# Mutating a minibinder against a lamprey B30.2/SPRY protein

The target was a B30.2/SPRY domain-containing protein from Petromyzon marinus.

Target sequence: CSPTLNPNSAHRQLQISADLSTVTWNQTAQPYSDHAERFEWWPIVLCFENFSSGDHYWEVDVTGSTTTKWSFALRKSCRVATTGRWTFNEVSWSLKKWDDYKAVHNETETKLTVRDAPKRVGVHVDWEAGVLSFYSADSMSLLHRVSSYKTGFLHPTFWLAGNTQGHLQTV

Starting binder sequence: SLSKEDKLRLMLRKNIPGISEGQVEETVAAYRKSEDAAMRAVIKAAKENGEDPRKLSPAFIQFVVDN

Predicted starting complex, target first:
């Protein structure tokens, strides 16, 4: 089941669609009210879901973000504070797309070989095994696997910004 | 061409009126450690100069996106 975006957590440059499936970055900040869950520095939105058991798979359509920069992360704990970057890393594991693709954890970046830019990115969590995998869902080819994260709640998060408007959509 | 550190210095001077050179260099030193450390230093410098740190967020994000 696809994760649901939490609009109360969204940075002011992120617009969340009414069905809570699409995050759009816009250079113009939105006039959101203050909220304890809202990121005020990094362009991040959290999902409502926290995973603490089982096997989970979802996909993110990235065709609307080819000119933007984005990162998908699983965070071990949800920070209420107004700060957080995906590279604040002992609590997160992420797939990052700038000009190239990188896996990021604990501020360590691992460059990935990606032959063709995916239209959809698949994310698989096997919580009991401690395995997180990112796929090009177009071919189901593995982009990156993390096999040693520790237990706890895993909270899907999105980081999105660029020079022009772009979006990411959970499928 | 400008280094990432020089681009950070320019962003700070442009966006935080009255920022001291000490504050600038403190922020650059924090950036050498991590982007999160830089973020905390920028927030501190903005507050010390009477600026709302949330207004600096887009400029800092753009600096990160560009470098």
């Amino acid at each position: 089941c696809s994760p649901t975006l939490n609009p109360n957590s969204a940075h002011r440059q992120l617009q969340i669609s009414a069905d809570l499936s699409t995050v759009t970055w816009n250079q113009t900040a939105q006039p959101y009210s203050d909220h304890a869950e809202r990121f005020e520095w990094w362009p991040i939105v959290l999902c409502f879901e926290n995973f603490s058991s089982g096997d989970h798979y979802w996909e993110v359509d990235v065709t609307g973000s080819t000119t933007t920069k984005w990162s998908f992360a699983l965070r071990k704990s949800c920070r209420v504070a107004t700060t957080g970057r995906w590279t604040f890393n002992e609590v997160s594991w992420s797939l990052k797309k700038w000009d190239d693709y990188k896996a990021v954890h604990n501020e360590t970046e691992t460059k990935l070989t990606v032959r063709d830019a995916p239209k959809r990115v698949g994310v698989h969590v096997d919580w009991e095994a401690g395995v997180l995998s990112f796929y090009s869902a177009d071919s189901m080819s593995l982009l990156h696997r993390v096999s040693s994260y520790k237990t706890g709640f895993l909270h899907p998060t999105f980081w999105l910004a660029g020079n022009t408007q772009g979006h990411l959509q959970t499928v | 061409s400008l280094s990432k550190e020089d681009k950070l210095r320019l962003m700070l001077r442009k966006n935080i009126p009255g920022i001291s050179e000490g504050q600038v260099e403190e922020t650059v030193a924090a950036y050498r450690k991590s982007e999160d450390a830089a973020m905390r230093a920028v927030i501190k410098a903005a507050k010390e100069n009477g600026e709302d740190p949330r207004k600096l967020s887009p400029a800092f994000i753009q600096f990160v996106v560009d470098n």

All structures were predicted, and the binding outcomes were computed from their interfaces rather than measured.

## Trial 1: Asp36 to Glu, Phe60 to Thr

The binder received glutamate in place of Asp36, which lay on helix 3 near the target's like-charged Glu107, and threonine in place of Phe60, which rested against target Trp41 and Trp42 from helix 4. The variant scored far below the start, which remained the working design. It could not be placed reliably on the target, perhaps because threonine cannot cover tryptophans as a phenyl ring does.

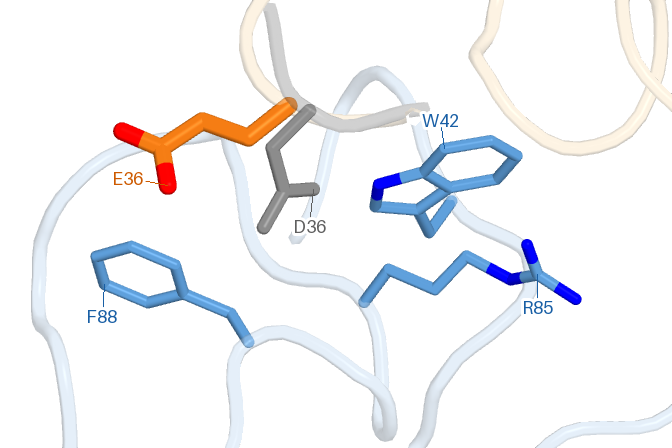
Glutamate (orange) in place of Asp36 (gray), overlaid on the earlier pose, with target Trp42, Arg85 and Phe88 (blue). Throughout, dashed lines are the polar contacts of just the one model drawn; the discussion ignores those that don't recur across predictions.

## Trial 2: Leu56 to Glu, Val65 to Pro

On helix 4, glutamate went in place of Leu56, a neighbor of target Trp41, and proline in place of Val65, which touched target Lys69, Ala161 and Gly162. The pair was predicted to impair binding severely. No dependable pose emerged, but proline could have disrupted the helix, and glutamate put a charge at a nonpolar contact.

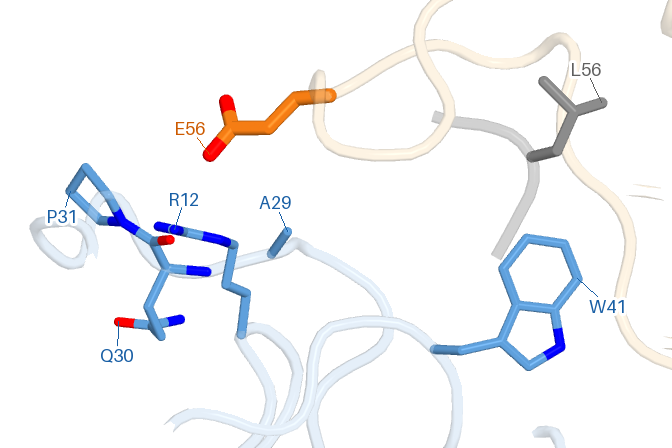
Glutamate in place of Leu56, overlaid on the earlier pose, with target Arg12, Pro31 and Trp41.

## Trial 3: Ile43 to Val, Phe60 to Trp

This trial put valine in place of Ile43 on helix 3 and tryptophan in place of Phe60. Both old residues touched target Trp41, and Phe60 also met Trp42. The variant scored above the start and became the working design.

Val43 added target Trp86, Trp60 kept both aromatic partners, and binder Met39 traded target Trp42 for Thr87. Repacking around the tryptophans may explain the gain, though neither mutation was tested alone.

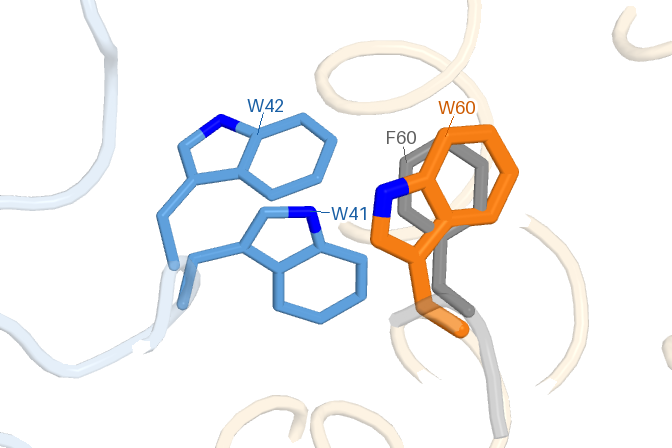
Tryptophan in place of Phe60, with target Trp41 and Trp42.

## Trial 4: Ile61 to Thr, Asp66 to Asn

Helix 4 took threonine in place of Ile61, which sat against target Pro43, and asparagine in place of Asp66, which grazed target Asn163. Together they were expected to hurt binding badly. Thr61 still met Pro43, and Asn66 hydrogen-bonded to Asn163, while binder Gln62 switched from that residue to the backbone of target Gly162. A smaller, more polar side chain plausibly suited the proline ring less well.

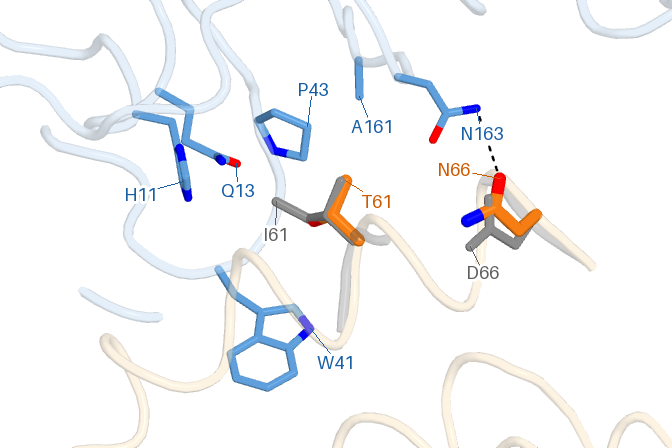
Threonine in place of Ile61 and asparagine in place of Asp66, with target Pro43 and Asn163.

## Trial 5: Pro58 to Asn, Ile61 to Thr

Asparagine in place of Pro58, a helix 4 contact with target Gln13, accompanied threonine in place of Ile61, beside target Pro43. This variant scored far below the working design. Its placement was uncertain, but a second loss with Thr61 cast suspicion on that mutation.

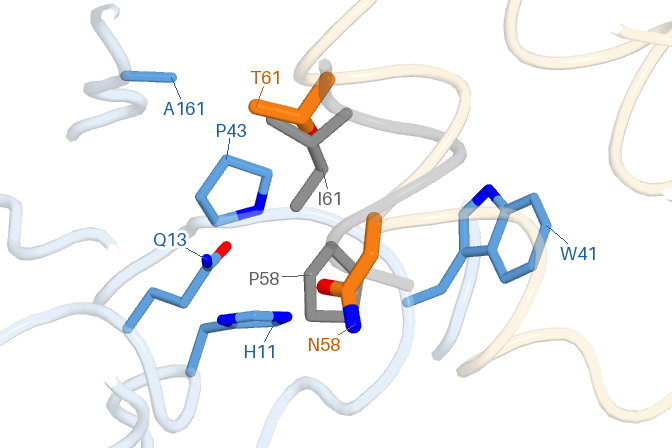
Asparagine in place of Pro58 and threonine in place of Ile61, with target Gln13 and Pro43.

## Trial 6: Ser57 to Phe, Gln62 to Tyr

Next came phenylalanine in place of Ser57 and tyrosine in place of Gln62, both on helix 4. The serine had hydrogen-bonded to target His11 and the Trp41 backbone, and the glutamine to target Asn163. Predicted binding was greatly impaired. The complex had no convincing arrangement, possibly because bulky rings could not reproduce those polar contacts.

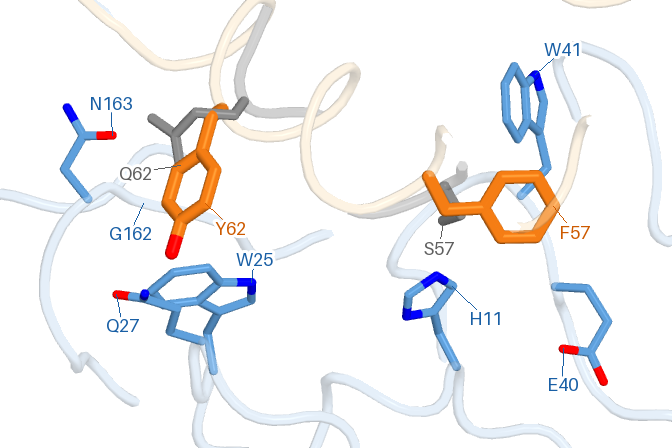
Phenylalanine in place of Ser57 and tyrosine in place of Gln62, with target His11, Trp41 and Asn163.

## Trial 7: Met39 to Phe, Leu56 to Val

Phenylalanine in place of Met39, on helix 3, and valine in place of Leu56 altered two contacts with target Trp41. The methionine had also touched target Thr87. The result scored far below the working design and lacked a trustworthy pose. A rigid ring may not have fitted where methionine could bend, or valine may have been too short.

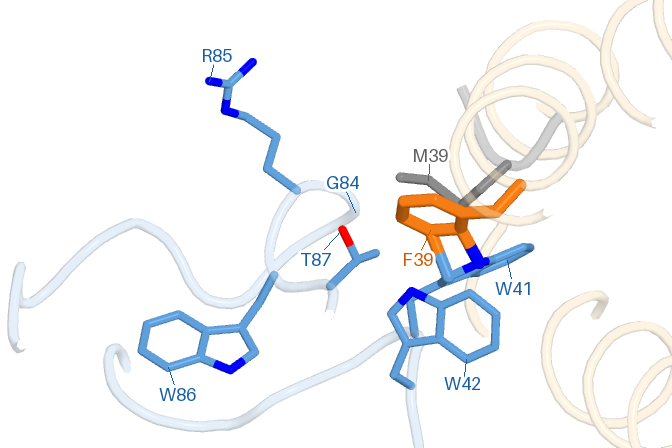
Phenylalanine in place of Met39, with target Trp41, Trp42 and Thr87.

## Trial 8: Val65 to Leu, Asp66 to Gln

Near the binder's C-terminus, leucine went in place of Val65, which met target Lys69, Ala161 and Gly162, and glutamine in place of Asp66, at the fringe of target Asn163. The mutations were expected to hurt binding greatly. Leu65 additionally reached target Trp159, but Gln66 found no lasting partner and binder Gln62 lost its bond to Asn163. The extra bulk may have shifted this end of the helix.

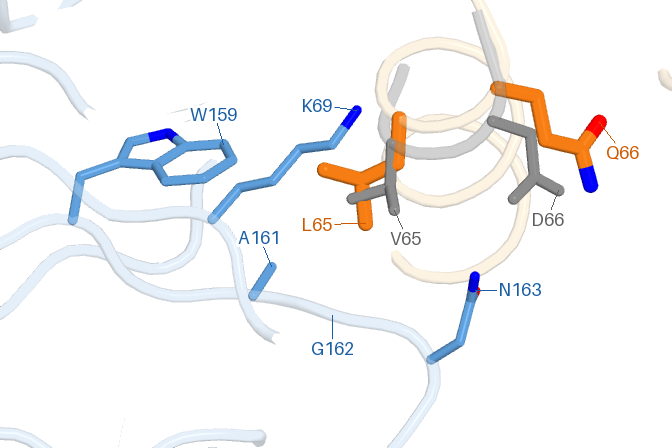
Leucine in place of Val65 and glutamine in place of Asp66, with target Lys69, Trp159 and Asn163.

## Trial 9: Arg40 to Phe, Trp60 to His

This variant carried phenylalanine in place of Arg40, which brushed target Thr87 from helix 3, and histidine in place of Trp60, which lay against target Trp41 and Trp42. It scored far below the working design. Without a reliable pose the cause stayed open, although histidine offers tryptophans a smaller, more polar face.

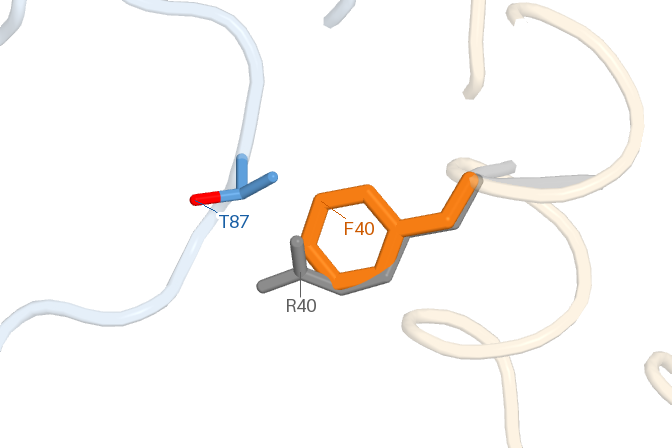
Phenylalanine in place of Arg40, overlaid on the earlier pose, with target Thr87.

## Trial 10: Pro58 to Glu, Ile61 to Thr

Glutamate in place of Pro58, next to target Gln13, was paired with threonine in place of Ile61, next to target Pro43. The prediction was for much weaker binding, with the binder's position unresolved. Thr61 had now fared poorly with different companions, suggesting that the site needed isoleucine's nonpolar bulk.

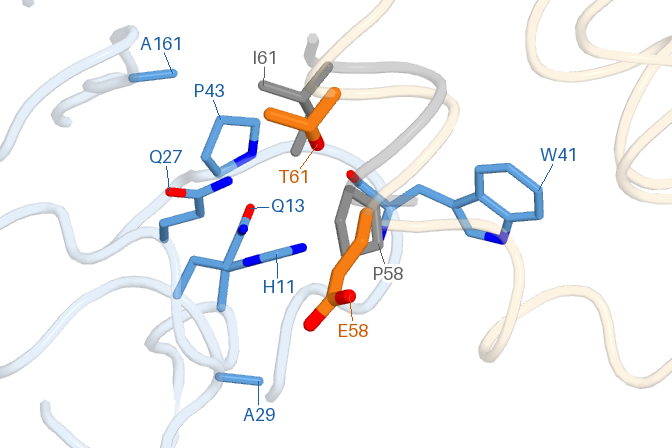
Glutamate in place of Pro58 and threonine in place of Ile61, with target Gln13, Ala29 and Pro43.

## Trial 11: Met39 to Asp, Ile61 to Leu

The binder took aspartate in place of Met39, which touched target Trp41 and Thr87, and leucine in place of Ile61, which touched target Pro43. It scored far below the working design.

Asp39 hydrogen-bonded to Trp41 and formed a salt bridge with target Arg85, Leu61 added target Trp42 and Trp159, and further salt bridges appeared. However, binder Val43, Pro58 and Val65 lost target Trp86, Gln13 and Lys69, respectively. The new contacts apparently did not repay that lost packing, or the cost of stripping water from a carboxylate beside tryptophans.

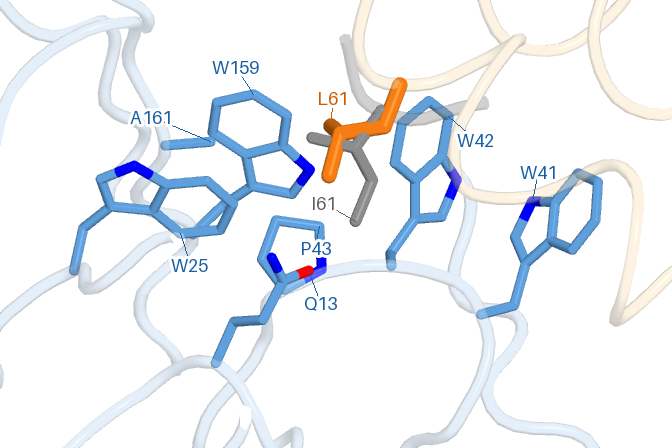
Leucine in place of Ile61, with target Trp42, Pro43 and Trp159.

## Trial 12: Pro58 to Arg, Val64 to Ile

Helix 4 received arginine in place of Pro58, which met target Gln13, and isoleucine in place of Val64, which met target Trp42. The pair was predicted to improve binding and was carried forward.

Both kept their partners, with Arg58 also reaching target Ala29 and Ile64 target Trp98. Binder Asp36 gained a hydrogen bond to Trp42, Met39 returned there from target Thr87, and binder Pro53 replaced Leu56 against target Trp41. Longer side chains may have improved the fit, but their contributions could not be separated.

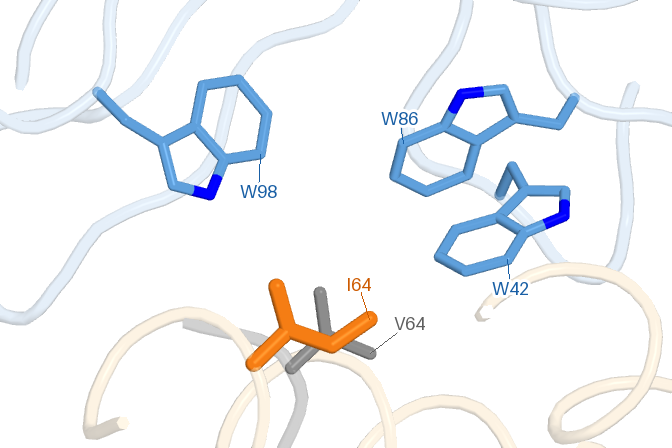
Isoleucine in place of Val64, with target Trp42, Trp86 and Trp98.

## Trial 13: Trp60 to Phe, Asp66 to Asn

Phenylalanine went back in place of Trp60, which by now leaned only on target Trp42, with asparagine in place of Asp66, by now hydrogen-bonded to target Asn163. This variant scored above the working design and replaced it. Both interactions persisted, so the contacts did not explain the gain. Asn66 being acceptable here pointed further toward Thr61 as the problem in trial 4.

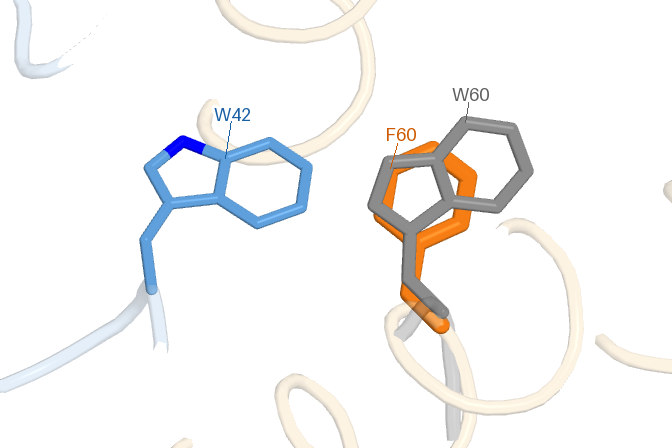
Phenylalanine in place of Trp60, with target Trp42.

## Trial 14: Ile61 to Met, Gln62 to Val

This trial put methionine in place of Ile61, now against target Trp42 and Pro43, and valine in place of Gln62, which hydrogen-bonded to target Asn163 and the Gly162 backbone. The combination was expected to hurt binding severely. Met61 retained both partners, whereas Val62 made no stable contact, making the lost hydrogen bonds a likely contributor.

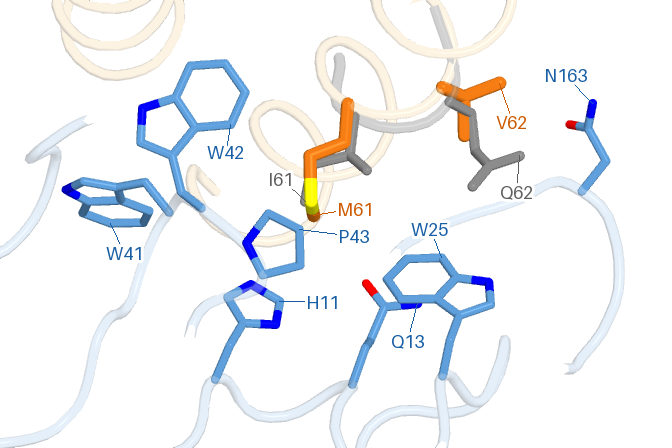
Methionine in place of Ile61 and valine in place of Gln62, with target Trp42, Pro43 and Asn163.

## Trial 15: Ile61 to Ser, Asn66 to Gln

Serine was tried in place of Ile61, beside target Trp42 and Pro43, with glutamine in place of Asn66, a hydrogen-bond partner of target Asn163. The variant scored far below the working design. Ser61 lost Pro43 and Gln66 only skimmed Asn163, losses that seemingly outweighed a new bond from the binder's Val65 backbone to target Lys69.

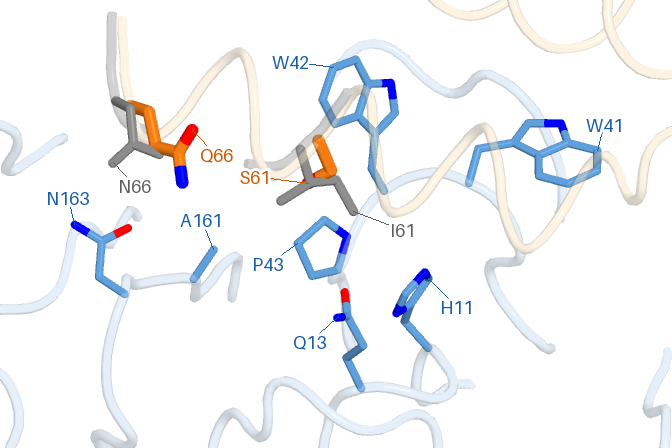
Serine in place of Ile61 and glutamine in place of Asn66, with target Trp42, Pro43 and Asn163.

## Trial 16: Arg58 to Lys, Val65 to Ile

Lysine stood in place of Arg58, which lay along target Gln13 and Ala29, and isoleucine in place of Val65, which touched target Lys69, Ala161 and Gly162. These mutations were predicted to impair binding, though less drastically than the other losses. Lys58 exchanged Ala29 for a bond to the target's Gln27 backbone. As in trial 8, the larger residue 65 reached target Trp159 while binder Gln62 lost target Asn163, again suggesting crowding.

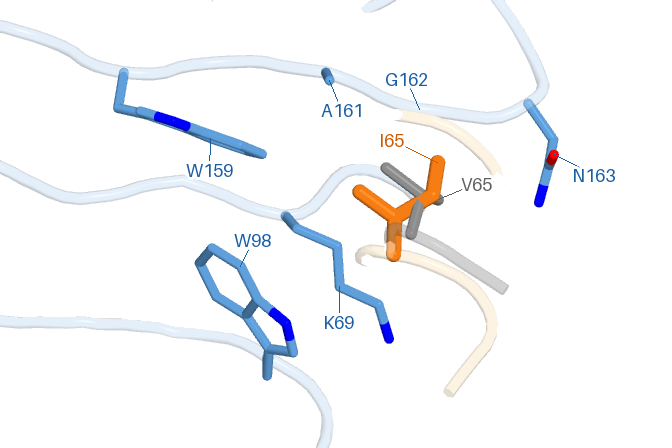
Isoleucine in place of Val65, with target Lys69, Trp159, Ala161 and Gly162.

## Trial 17: Ile61 to His, Asn66 to Asp

Histidine in place of Ile61 changed the residue facing target Trp42 and Pro43, and aspartate in place of Asn66 changed one bonded to target Asn163. The pair scored far below the working design. His61 added target Trp159 and Ala161, but Asp66 hardly met Asn163, and binder Gln62, Ile64 and Val65 lost target Gly162, Trp42 and Ala161, respectively. The ring may have displaced its neighbors.

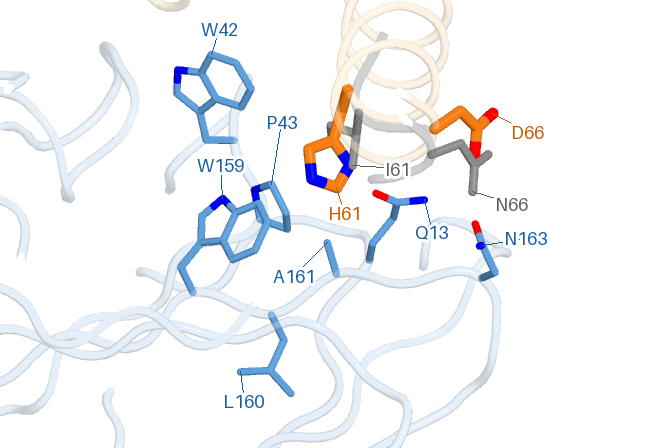
Histidine in place of Ile61 and aspartate in place of Asn66, with target Trp42, Trp159 and Asn163.

## Trial 18: Phe60 to Met, Ile61 to Ala

Methionine went in place of Phe60 and alanine in place of Ile61. Both old residues touched target Trp42, and Ile61 also met target Pro43. Binding was predicted to suffer greatly. Met60 had no consistent partner, Ala61 lost Pro43, and binder Glu35 left Trp42 for a salt bridge with target Arg85. Thinner nonpolar packing was the likely cause.

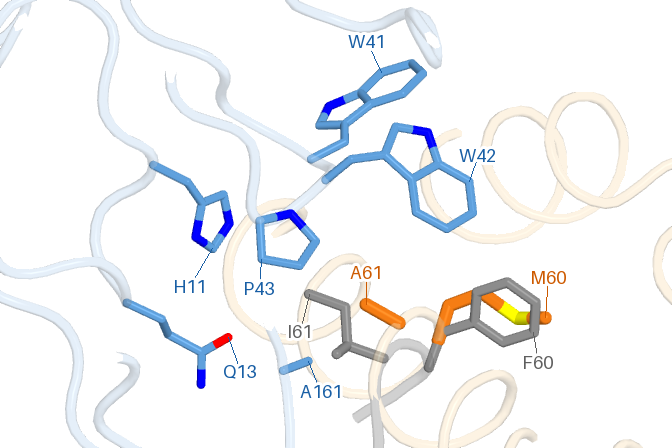
Methionine in place of Phe60 and alanine in place of Ile61, with target Trp41, Trp42 and Pro43.

## The resulting design and what the target favored

The best design came from trial 13. It differed from the start by Val43, Arg58, Ile64 and Asn66, scored far above it, and had a confidently predicted interface.

Final binder sequence: SLSKEDKLRLMLRKNIPGISEGQVEETVAAYRKSEDAAMRAVVKAAKENGEDPRKLSRAFIQFIVNN

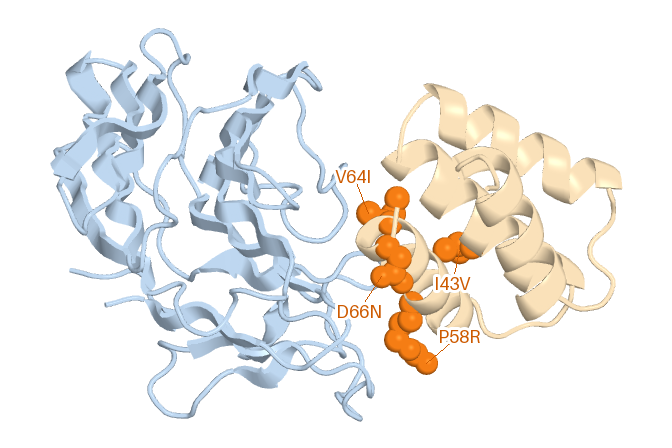
The final complex, with the target pale blue, the binder pale orange and side chains that differ from the start as orange spheres.

The predictions favored nonpolar cover for target Trp41, Trp42 and Pro43, supplied by binder Met39 and Val43 on helix 3 and Pro53, Phe60, Ile61 and Ile64 on helix 4. Position 60 did best with phenylalanine or tryptophan. Position 61 appeared to need isoleucine, since every replacement scored far lower, though always alongside another mutation.

Around that core, the favored binder kept a small Ser57, laid Arg58 along target Gln13 and Ala29, and paired Arg54, which was never varied, with target Asp34 and Glu40. A compact Val65 went with hydrogen bonds from Gln62 and Asn66 to the target's Gly162–Asn163 loop.

The predictions disfavored variants with acidic residues at binder positions 39 or 56, proline or extra bulk at 65, or a broken bond between Gln62 and target Asn163. Additional contacts were not expected to help when they cost that bond or the close fit around Ile61.